The binder covers a largely helical surface of NHP2-like protein 1, where exposed leucines and a proline lie among acidic and basic side chains, bordered by loops and part of a strand. It is an antibody Fv with two chains, VH and VL.

Target sequence: MTEADVNPKAYPLADAQLTKTLLDLVQQSCNYKQLRKGANEATKTLNRGISEFIVMAADAEPLEIILHLPLLCEDKNVPYVFVRSKQALGRACGVSRPVIACSVTIKEGSQLKPQIQSVQQSIERLLV

Starting design: VH: QVQLVQSGAEVKKPGSSVKVSCKASGYTGKVLTMEWVRQAPGQGLEWMGIILFRNGITDYNQRFKGRVTITADESTSTAYMELSSLRSEDTAVYYCARGLDKKRPFFELWGQGTLVTVSS VL: DIVMTQTPLSLSVTPGQPASISCRSSQSLVDDFGKTYLHWYLQKPGQSPQLLIYEASNRASGVPDRFSGSGSGTDFTLKISRVEAEDVGVYYCMQNLLIPRTFGQGTKLEIK

Here is the predicted structure of the unmutated complex.
Amino acid sequence: MTEADVNPKAYPLADAQLTKTLLDLVQQSCNYKQLRKGANEATKTLNRGISEFIVMAADAEPLEIILHLPLLCEDKNVPYVFVRSKQALGRACGVSRPVIACSVTIKEGSQLKPQIQSVQQSIERLLV
Amino acid sequence: QVQLVQSGAEVKKPGSSVKVSCKASGYTGKVLTMEWVRQAPGQGLEWMGIILFRNGITDYNQRFKGRVTITADESTSTAYMELSSLRSEDTAVYYCARGLDKKRPFFELWGQGTLVTVSS
Amino acid sequence: DIVMTQTPLSLSVTPGQPASISCRSSQSLVDDFGKTYLHWYLQKPGQSPQLLIYEASNRASGVPDRFSGSGSGTDFTLKISRVEAEDVGVYYCMQNLLIPRTFGQGTKLEIK
Repeated sequence: MTEADVNPKAYPLADAQLTKTLLDLVQQSCNYKQLRKGANEATKTLNRGISEFIVMAADAEPLEIILHLPLLCEDKNVPYVFVRSKQALGRACGVSRPVIACSVTIKEGSQLKPQIQSVQQSIERLLV
Repeated sequence: QVQLVQSGAEVKKPGSSVKVSCKASGYTGKVLTMEWVRQAPGQGLEWMGIILFRNGITDYNQRFKGRVTITADESTSTAYMELSSLRSEDTAVYYCARGLDKKRPFFELWGQGTLVTVSS
Repeated sequence: DIVMTQTPLSLSVTPGQPASISCRSSQSLVDDFGKTYLHWYLQKPGQSPQLLIYEASNRASGVPDRFSGSGSGTDFTLKISRVEAEDVGVYYCMQNLLIPRTFGQGTKLEIK
């Protein structure tokens, strides 16, 4: 799948290197219990102010079911990014089904904080 | 300084459509979002929808049942709101609104308003 | 949708006297870290709305200190310590915790 095949509304789209970093961090976030899976759960974390960043899948069908998330992220000043594959995001979330959105959540004293901050900066550079 | 400048007043017949423009004038940064609010004569404020300029993502107040379409042109910093199948109750002043940036207050900046009159 | 209810809907005040406007939301407008998604606007006759108070209690730039906002959770108040002739208009509360944004019905302030 090339960038030309991706719906232009799935913006920003992570490149291959950032995608690997994001999926590894999502998996670690799941292991540290700092991950909420699904579009509804991601929405709740944004409304509660407890989201560090949001990852979405550009191949969600239909994509429109997650497009409220970029709007909420802009409201809440939360970084957000698309990866290409809901299957890959599902595996990173530790489930055997596709996942179209997830939220990496705030946890006081988290060992993941440096990695989360680095990813947040990388995502923000894409949005410029 | 920075202003939201809207297109002029319009008189329309029921069943037709109207398209109102809103330009962010005097702003050197990129306009990220624009939101639309209307006000019927003597009535309160009603939120209509939002657009993200960069990718065209929109969300709308369901009360309009798909009659509203918001578009944007990032190169001209202009948003457009189109309302179709006009009814007499759509007579209102239509405003665009936004904040200057994410650190600034919500809806700090409003357009001057565009009166749309729908007469049968 | 979050329902915003203002009281009173109309207020007639002698110049120099205080005024108070209440806004109630159908659910909490405060996130887990204390940020409040409640804002107040004044629409003077013939004008666009203008921001008065953001995030429940912060005065916008250029707003006189006789205006103050308070409240938390679902109950919010706008106070004017001494009403002046230039304060005439319709006051609205609004929430941006969720989409759609929703406004109170408005409170019309008049001078006696």

Numbering runs sequentially along each chain and follows no antibody scheme. Binder residues are marked VH or VL, and unmarked residues belong to the target. All structures and effects on binding described here are computed predictions, with no laboratory measurement behind them. Each design makes one change to the reference, the best design so far, which is at first the starting design.

## Design 1

What follows from changing VL Ile99 to Val in CDR-L3?

Prediction: The change is predicted to be very harmful. The isoleucine only grazes Leu71 and Asp75, yet with valine, one carbon smaller, the binder cannot be placed reliably on the target. Such light contacts do not explain so large an effect. The isoleucine stays.

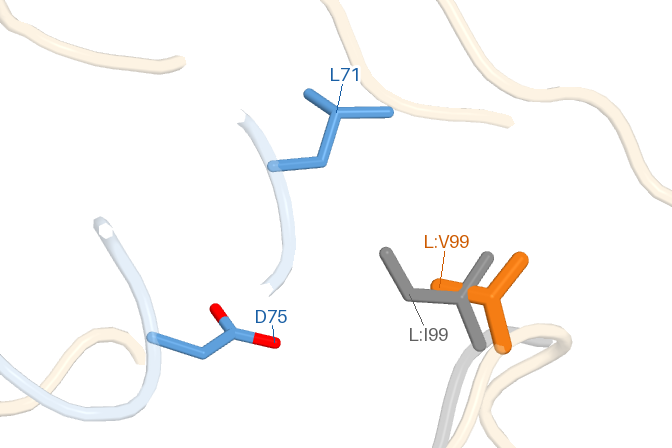
VL Ile99 to Val, laid onto the earlier pose, with the old side chain gray, the new one orange, and the target's Leu71 and Asp75 blue. These views use one predicted model apiece and draw its polar contacts as dashes; the text follows the consensus of the predictions, so the two can differ.

## Design 2

How does VH Gly56 to Asp, in CDR-H2, affect binding?

Prediction: This is predicted to be helpful, and the design becomes the reference. Glycine has no stable contact, whereas aspartate forms a backbone hydrogen bond to Lys9. Next door, VH Asn55 gains hydrogen bonds to the backbones of Lys9 and Tyr11, while VH Arg54 loses its bonds to Tyr11 and the backbones of Leu127 and Val128. The loop appears to trade one set of bonds for a more favorable one.

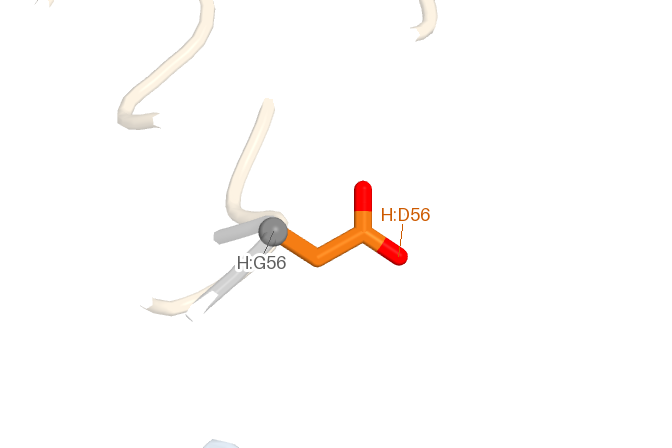
VH Gly56 to Asp, with no target residue near enough to be drawn.

## Design 3

What does reversing a CDR-L3 charge, VL Arg101 to Asp, do?

Prediction: A strongly harmful effect is expected, so arginine remains. It forms a salt bridge with Asp75, while aspartate finds no lasting partner. The replacement is shorter and shares the charge of Asp75, which probably turns attraction into repulsion.

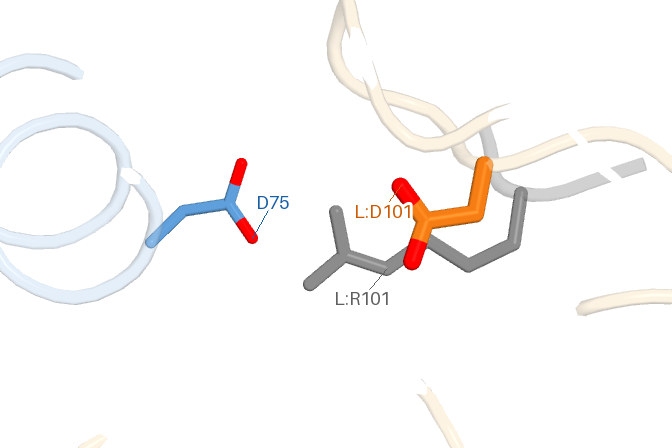
VL Arg101 to Asp, shown with Asp75.

## Design 4

Does changing VL Leu97 to Met in CDR-L3 matter?

Prediction: It is predicted to be harmless, with no real gain, and the reference stands. Both residues hydrogen-bond to Lys76 through their own backbone, a contact that needs no particular side-chain group. VH Arg54 also regains a bond to the backbone of Leu127, to no evident benefit.

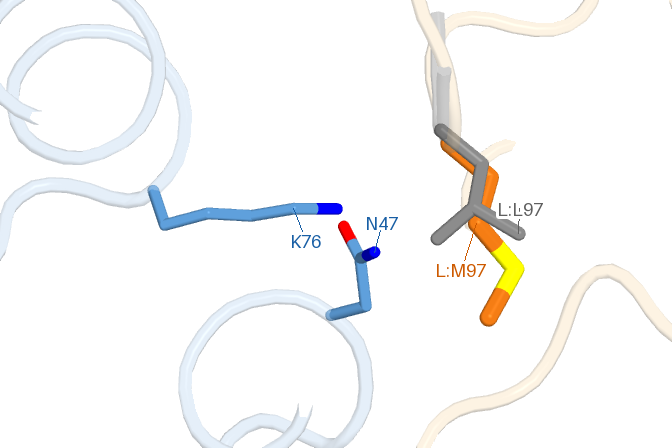
VL Leu97 to Met, beside Asn47 and Lys76.

## Design 5

How does the binder fare with VH Ile50 to Asp in CDR-H2?

Prediction: The modelled effect is severely harmful, and the change is dropped. Isoleucine rests against Leu71, and with aspartate no dependable binding pose emerges. A charge pressed against leucine would shed water without gaining a polar partner, a likely source of the penalty.

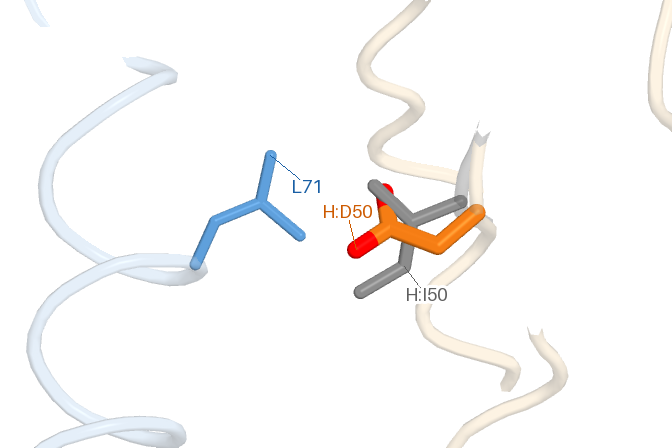
VH Ile50 to Asp near Leu71, with the variant laid onto the earlier pose.

## Design 6

What is the effect of VL Leu97 to Ile in CDR-L3?

Prediction: Isoleucine is predicted to be very harmful, so leucine stays. The backbone bond to Lys76 survives, but VH Asn55 loses its bond to Lys9 and VL Asp31 leaves Gly49, while VH Arg54 gains contact with Leu127. Isoleucine branches right next to the backbone and may strain the loop, though the local contacts do not account for the size of the loss.

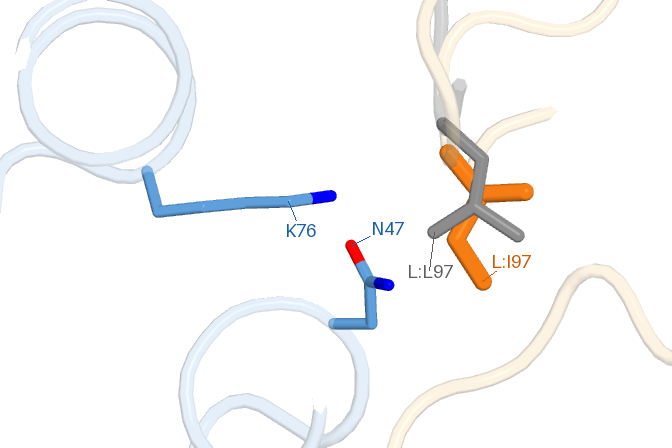
VL Leu97 to Ile, beside Asn47 and Lys76.

## Design 7

In CDR-L1, what comes of VL Phe33 to Arg?

Prediction: The change is computed to be helpful and enters the reference. Phenylalanine lies against Gly49, Ile50 and Ile106 of the target. Arginine keeps the contacts with Gly49 and Ile106, and elsewhere VH Lys102 loses its salt bridge to Glu74. Arginine's long stem may stand in for the ring while its tip suits water better, but the contacts alone do not explain the gain.

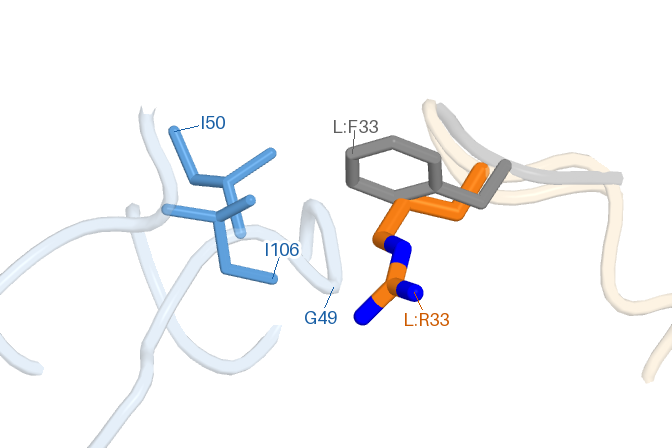
VL Phe33 to Arg, with the target's Gly49, Ile50 and Ile106.

## Design 8

What happens with the larger side chain of VL Asn96 to Tyr, in CDR-L3?

Prediction: The extra bulk is predicted to be harmless but no improvement, and it is not kept. Asparagine brushes Asp75 and Lys76, and tyrosine brushes only Asp75, so neither seems to contribute much. VH Lys30 now meets Val128 and VH Lys102 recovers its bridge to Glu74, with little net effect.

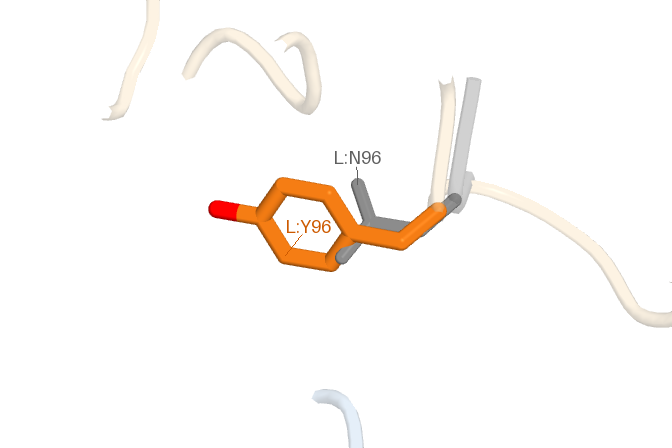
VL Asn96 to Tyr, with no target residue within drawing distance.

## Design 9

How does VH Arg54 to Val, in CDR-H2, compare with the reference?

Prediction: The two come out about level, so the change is expected to be harmless, though arginine is retained. Arginine touches Tyr11 and Leu127 and forms a salt bridge with Glu74. Valine keeps only the Tyr11 contact, which suggests that the other two add little.

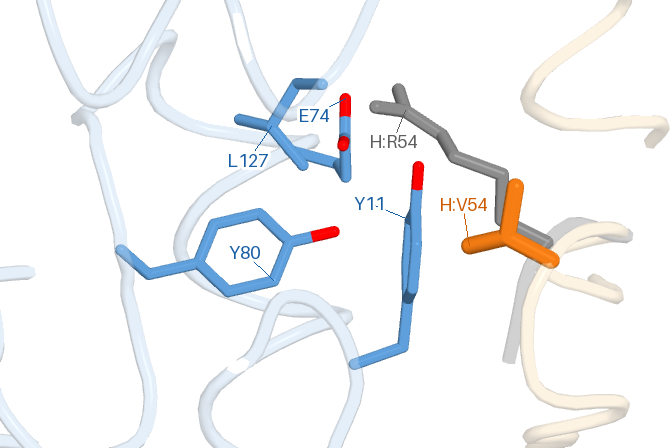
VH Arg54 to Val, among Tyr11, Glu74, Tyr80 and Leu127.

## Design 10

What if a CDR-L3 side chain is removed, as in VL Leu97 to Gly?

Prediction: Removal is predicted to be harmless, and the reference is unchanged. Glycine makes the same backbone bond to Lys76. Since leucine, methionine and glycine all serve, the trouble with isoleucine here probably lies in its shape.

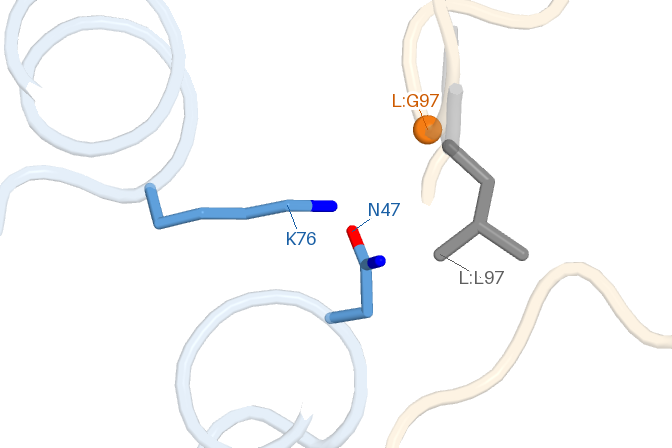
VL Leu97 to Gly, beside Asn47 and Lys76.

## Design 11

Does VL Asp31 to Ile, in CDR-L1, alter binding?

Prediction: Modelled binding is about the same, and this harmless change is left behind. Aspartate sits against Arg48 and Gly49, whereas isoleucine only skims Asn47, and VL Asp32 loses touch with the target's Ile50. These contacts appear dispensable.

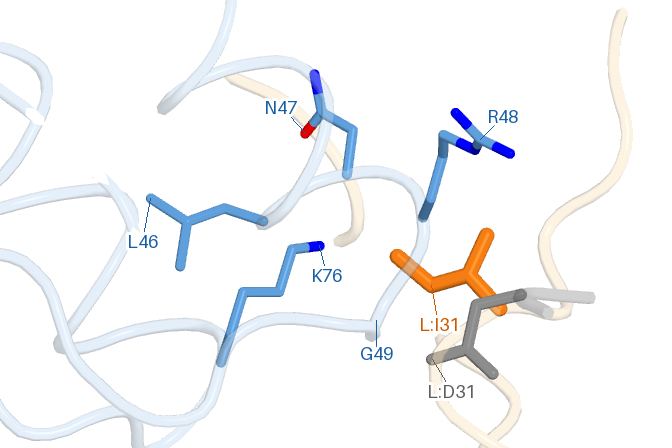
VL Asp31 to Ile, with Leu46, Asn47, Arg48, Gly49 and Lys76.

## Design 12

What results from VL Arg101 to Tyr in CDR-L3?

Prediction: Tyrosine is predicted to be harmful, and arginine stays. The salt bridge with Asp75 becomes a hydrogen bond, and contact with the target's Ile50 passes from VL Asp32 to VL Arg33. A neutral donor seems to replace the positive charge only in part, consistent with the larger loss for negatively charged aspartate.

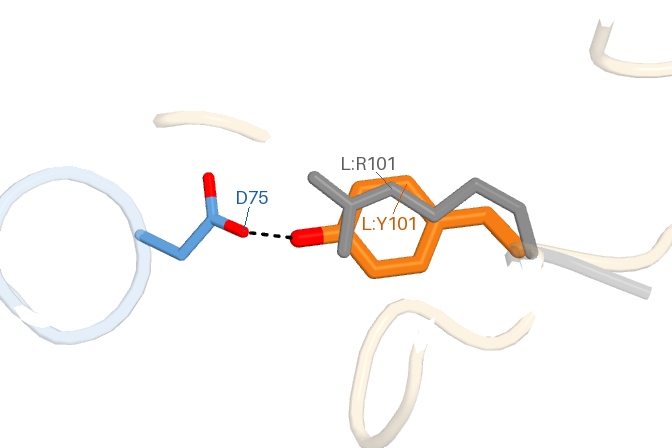
VL Arg101 to Tyr, shown with Asp75.

## Design 13

How does the complex respond to VH Ile50 to Val in CDR-H2?

Prediction: The computed effect is very harmful, so isoleucine is kept. The binder shifts on the target, and valine meets Val128 in place of Leu71. With both aspartate and valine faring badly, this position appears to need sufficient reach as well as nonpolar character.

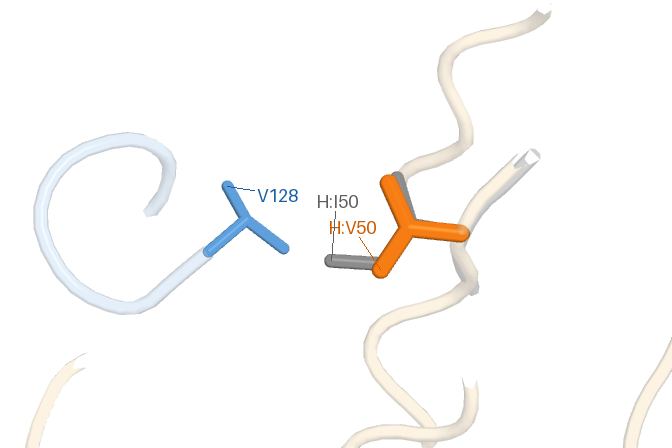
VH Ile50 to Val near Val128, with the earlier binder laid onto the new pose.

## Design 14

What does VL Asp32 to Leu do in CDR-L1?

Prediction: It is predicted to be harmless, without displacing the reference. Leucine gives up a salt bridge with Arg48 but keeps the backbone-to-backbone bond to it, and still nestles against the target's Arg48 and Ile50. VL Arg33 adds a hydrogen bond to the backbone of Gly49. The lost bridge is presumably either minor or compensated.

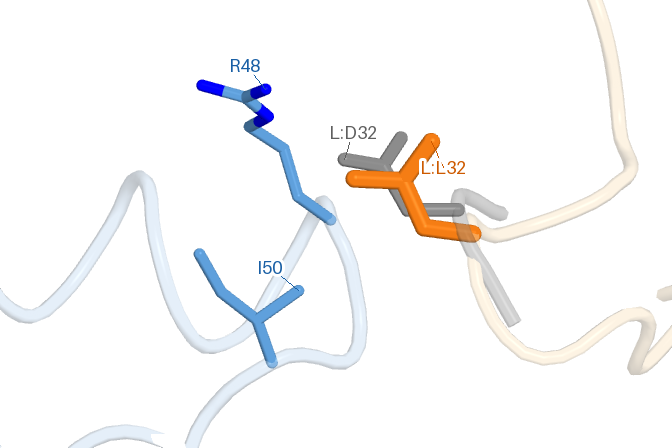
VL Asp32 to Leu, with the target's Arg48 and Ile50.

## Design 15

What about the same substitution in CDR-H2, VH Asp59 to Leu?

Prediction: Here leucine is predicted to be helpful, giving a new reference. Aspartate hardly reaches Leu71, while leucine packs against both His68 and Leu71. It probably extends the nonpolar cluster of VH Ile50, VH Leu52 and VH Ile57. VL Arg33 also gains a salt bridge with Glu108, which may contribute.

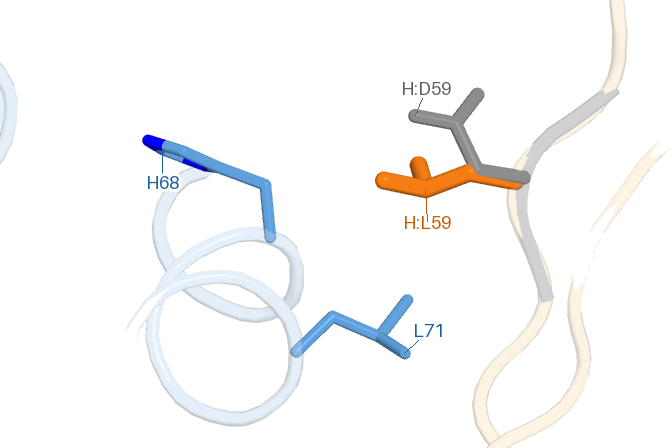
VH Asp59 to Leu, with His68 and Leu71.

## Design 16

What is the consequence of VH Leu52 to Asn in CDR-H2?

Prediction: This change is expected to be highly harmful and is not carried forward. Leucine fits against Pro70, Leu71 and Glu74, while asparagine makes only glancing contact with Leu71, Glu74 and Tyr80. VH Asn55 and VH Asp56 also lose their bonds to Lys9, including the latter's salt bridge. Nonpolar packing here may hold the rest of the loop in place.

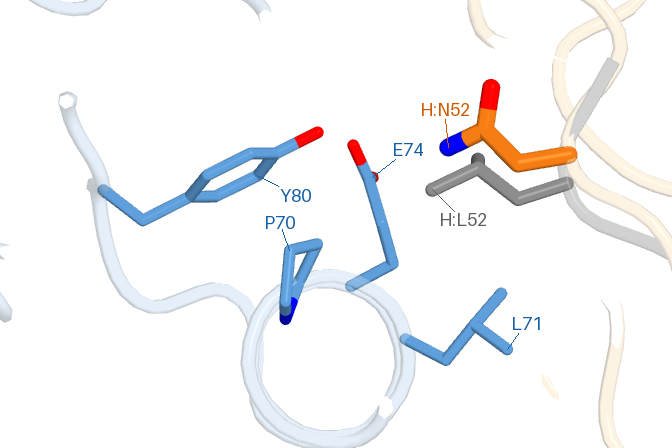
VH Leu52 to Asn, among Pro70, Leu71, Glu74 and Tyr80.

## Design 17

How does an aromatic ring fare in CDR-H2, with VH Arg54 to Tyr?

Prediction: The ring is predicted to be harmful, and arginine remains. Both side chains lean on Tyr11, but with tyrosine VH Asn55 loses its hydrogen bond and packing with Tyr11 and settles against Lys9. VH Asp56 also loses its backbone bond to Lys9. Since valine is tolerated in an earlier reference, the likely cause is a rigid, bulky ring disturbing its neighbors.

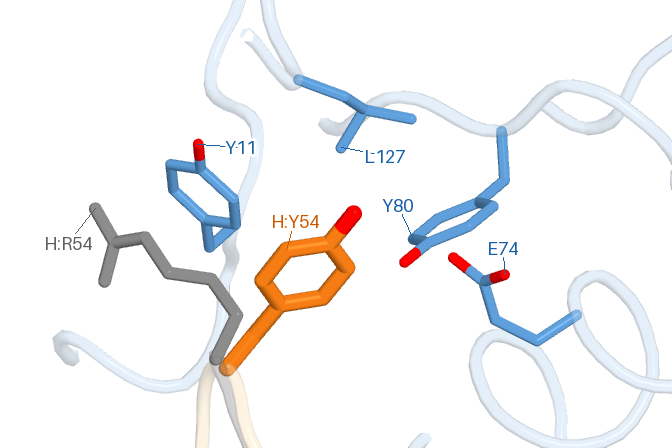
VH Arg54 to Tyr, among Tyr11, Glu74, Tyr80 and Leu127.

## What the target wants

Design 15 is the best overall, combining VH Gly56 to Asp, VL Phe33 to Arg and VH Asp59 to Leu. It is predicted to bind far better than the starting design, and its interface is modelled with confidence.

Final design: VH: QVQLVQSGAEVKKPGSSVKVSCKASGYTGKVLTMEWVRQAPGQGLEWMGIILFRNDITLYNQRFKGRVTITADESTSTAYMELSSLRSEDTAVYYCARGLDKKRPFFELWGQGTLVTVSS VL: DIVMTQTPLSLSVTPGQPASISCRSSQSLVDDRGKTYLHWYLQKPGQSPQLLIYEASNRASGVPDRFSGSGSGTDFTLKISRVEAEDVGVYYCMQNLLIPRTFGQGTKLEIK

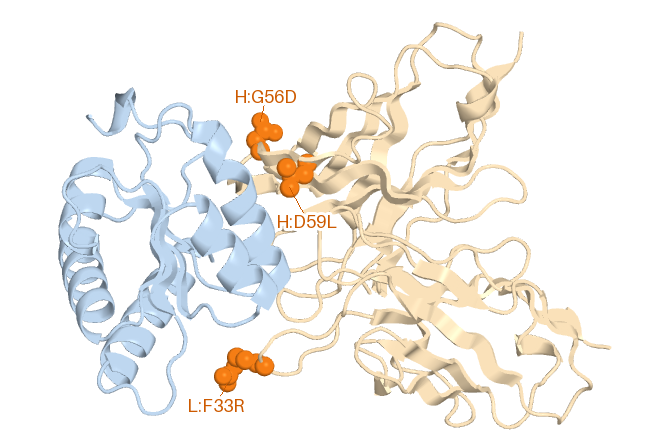
The whole final complex, with the target pale blue, the binder pale orange, and side chains that differ from the start as orange spheres.

The predictions favor a nonpolar cluster around Pro70 and Leu71, with isoleucine at VH 50 and leucines at VH 52 and VH 59, alongside the untested VH Ile57. Around it they favor arginine at VL 101 to pair with Asp75, and aspartate at VH 56, which together with VH Asn55 holds the loop bearing Lys9 and Tyr11. Arginine is also preferred at VL 33, next to Ile106 and Glu108.

They allow more freedom at VL 31, VL 32 and VL 96, and at VL 97, where the backbone makes the bond. They disfavor polar replacements in the nonpolar cluster, loss of the positive charge at VL 101 and tyrosine at VH 54. They also warn against three changes that look conservative: valine at VH 50, valine at VL 99 and isoleucine at VL 97.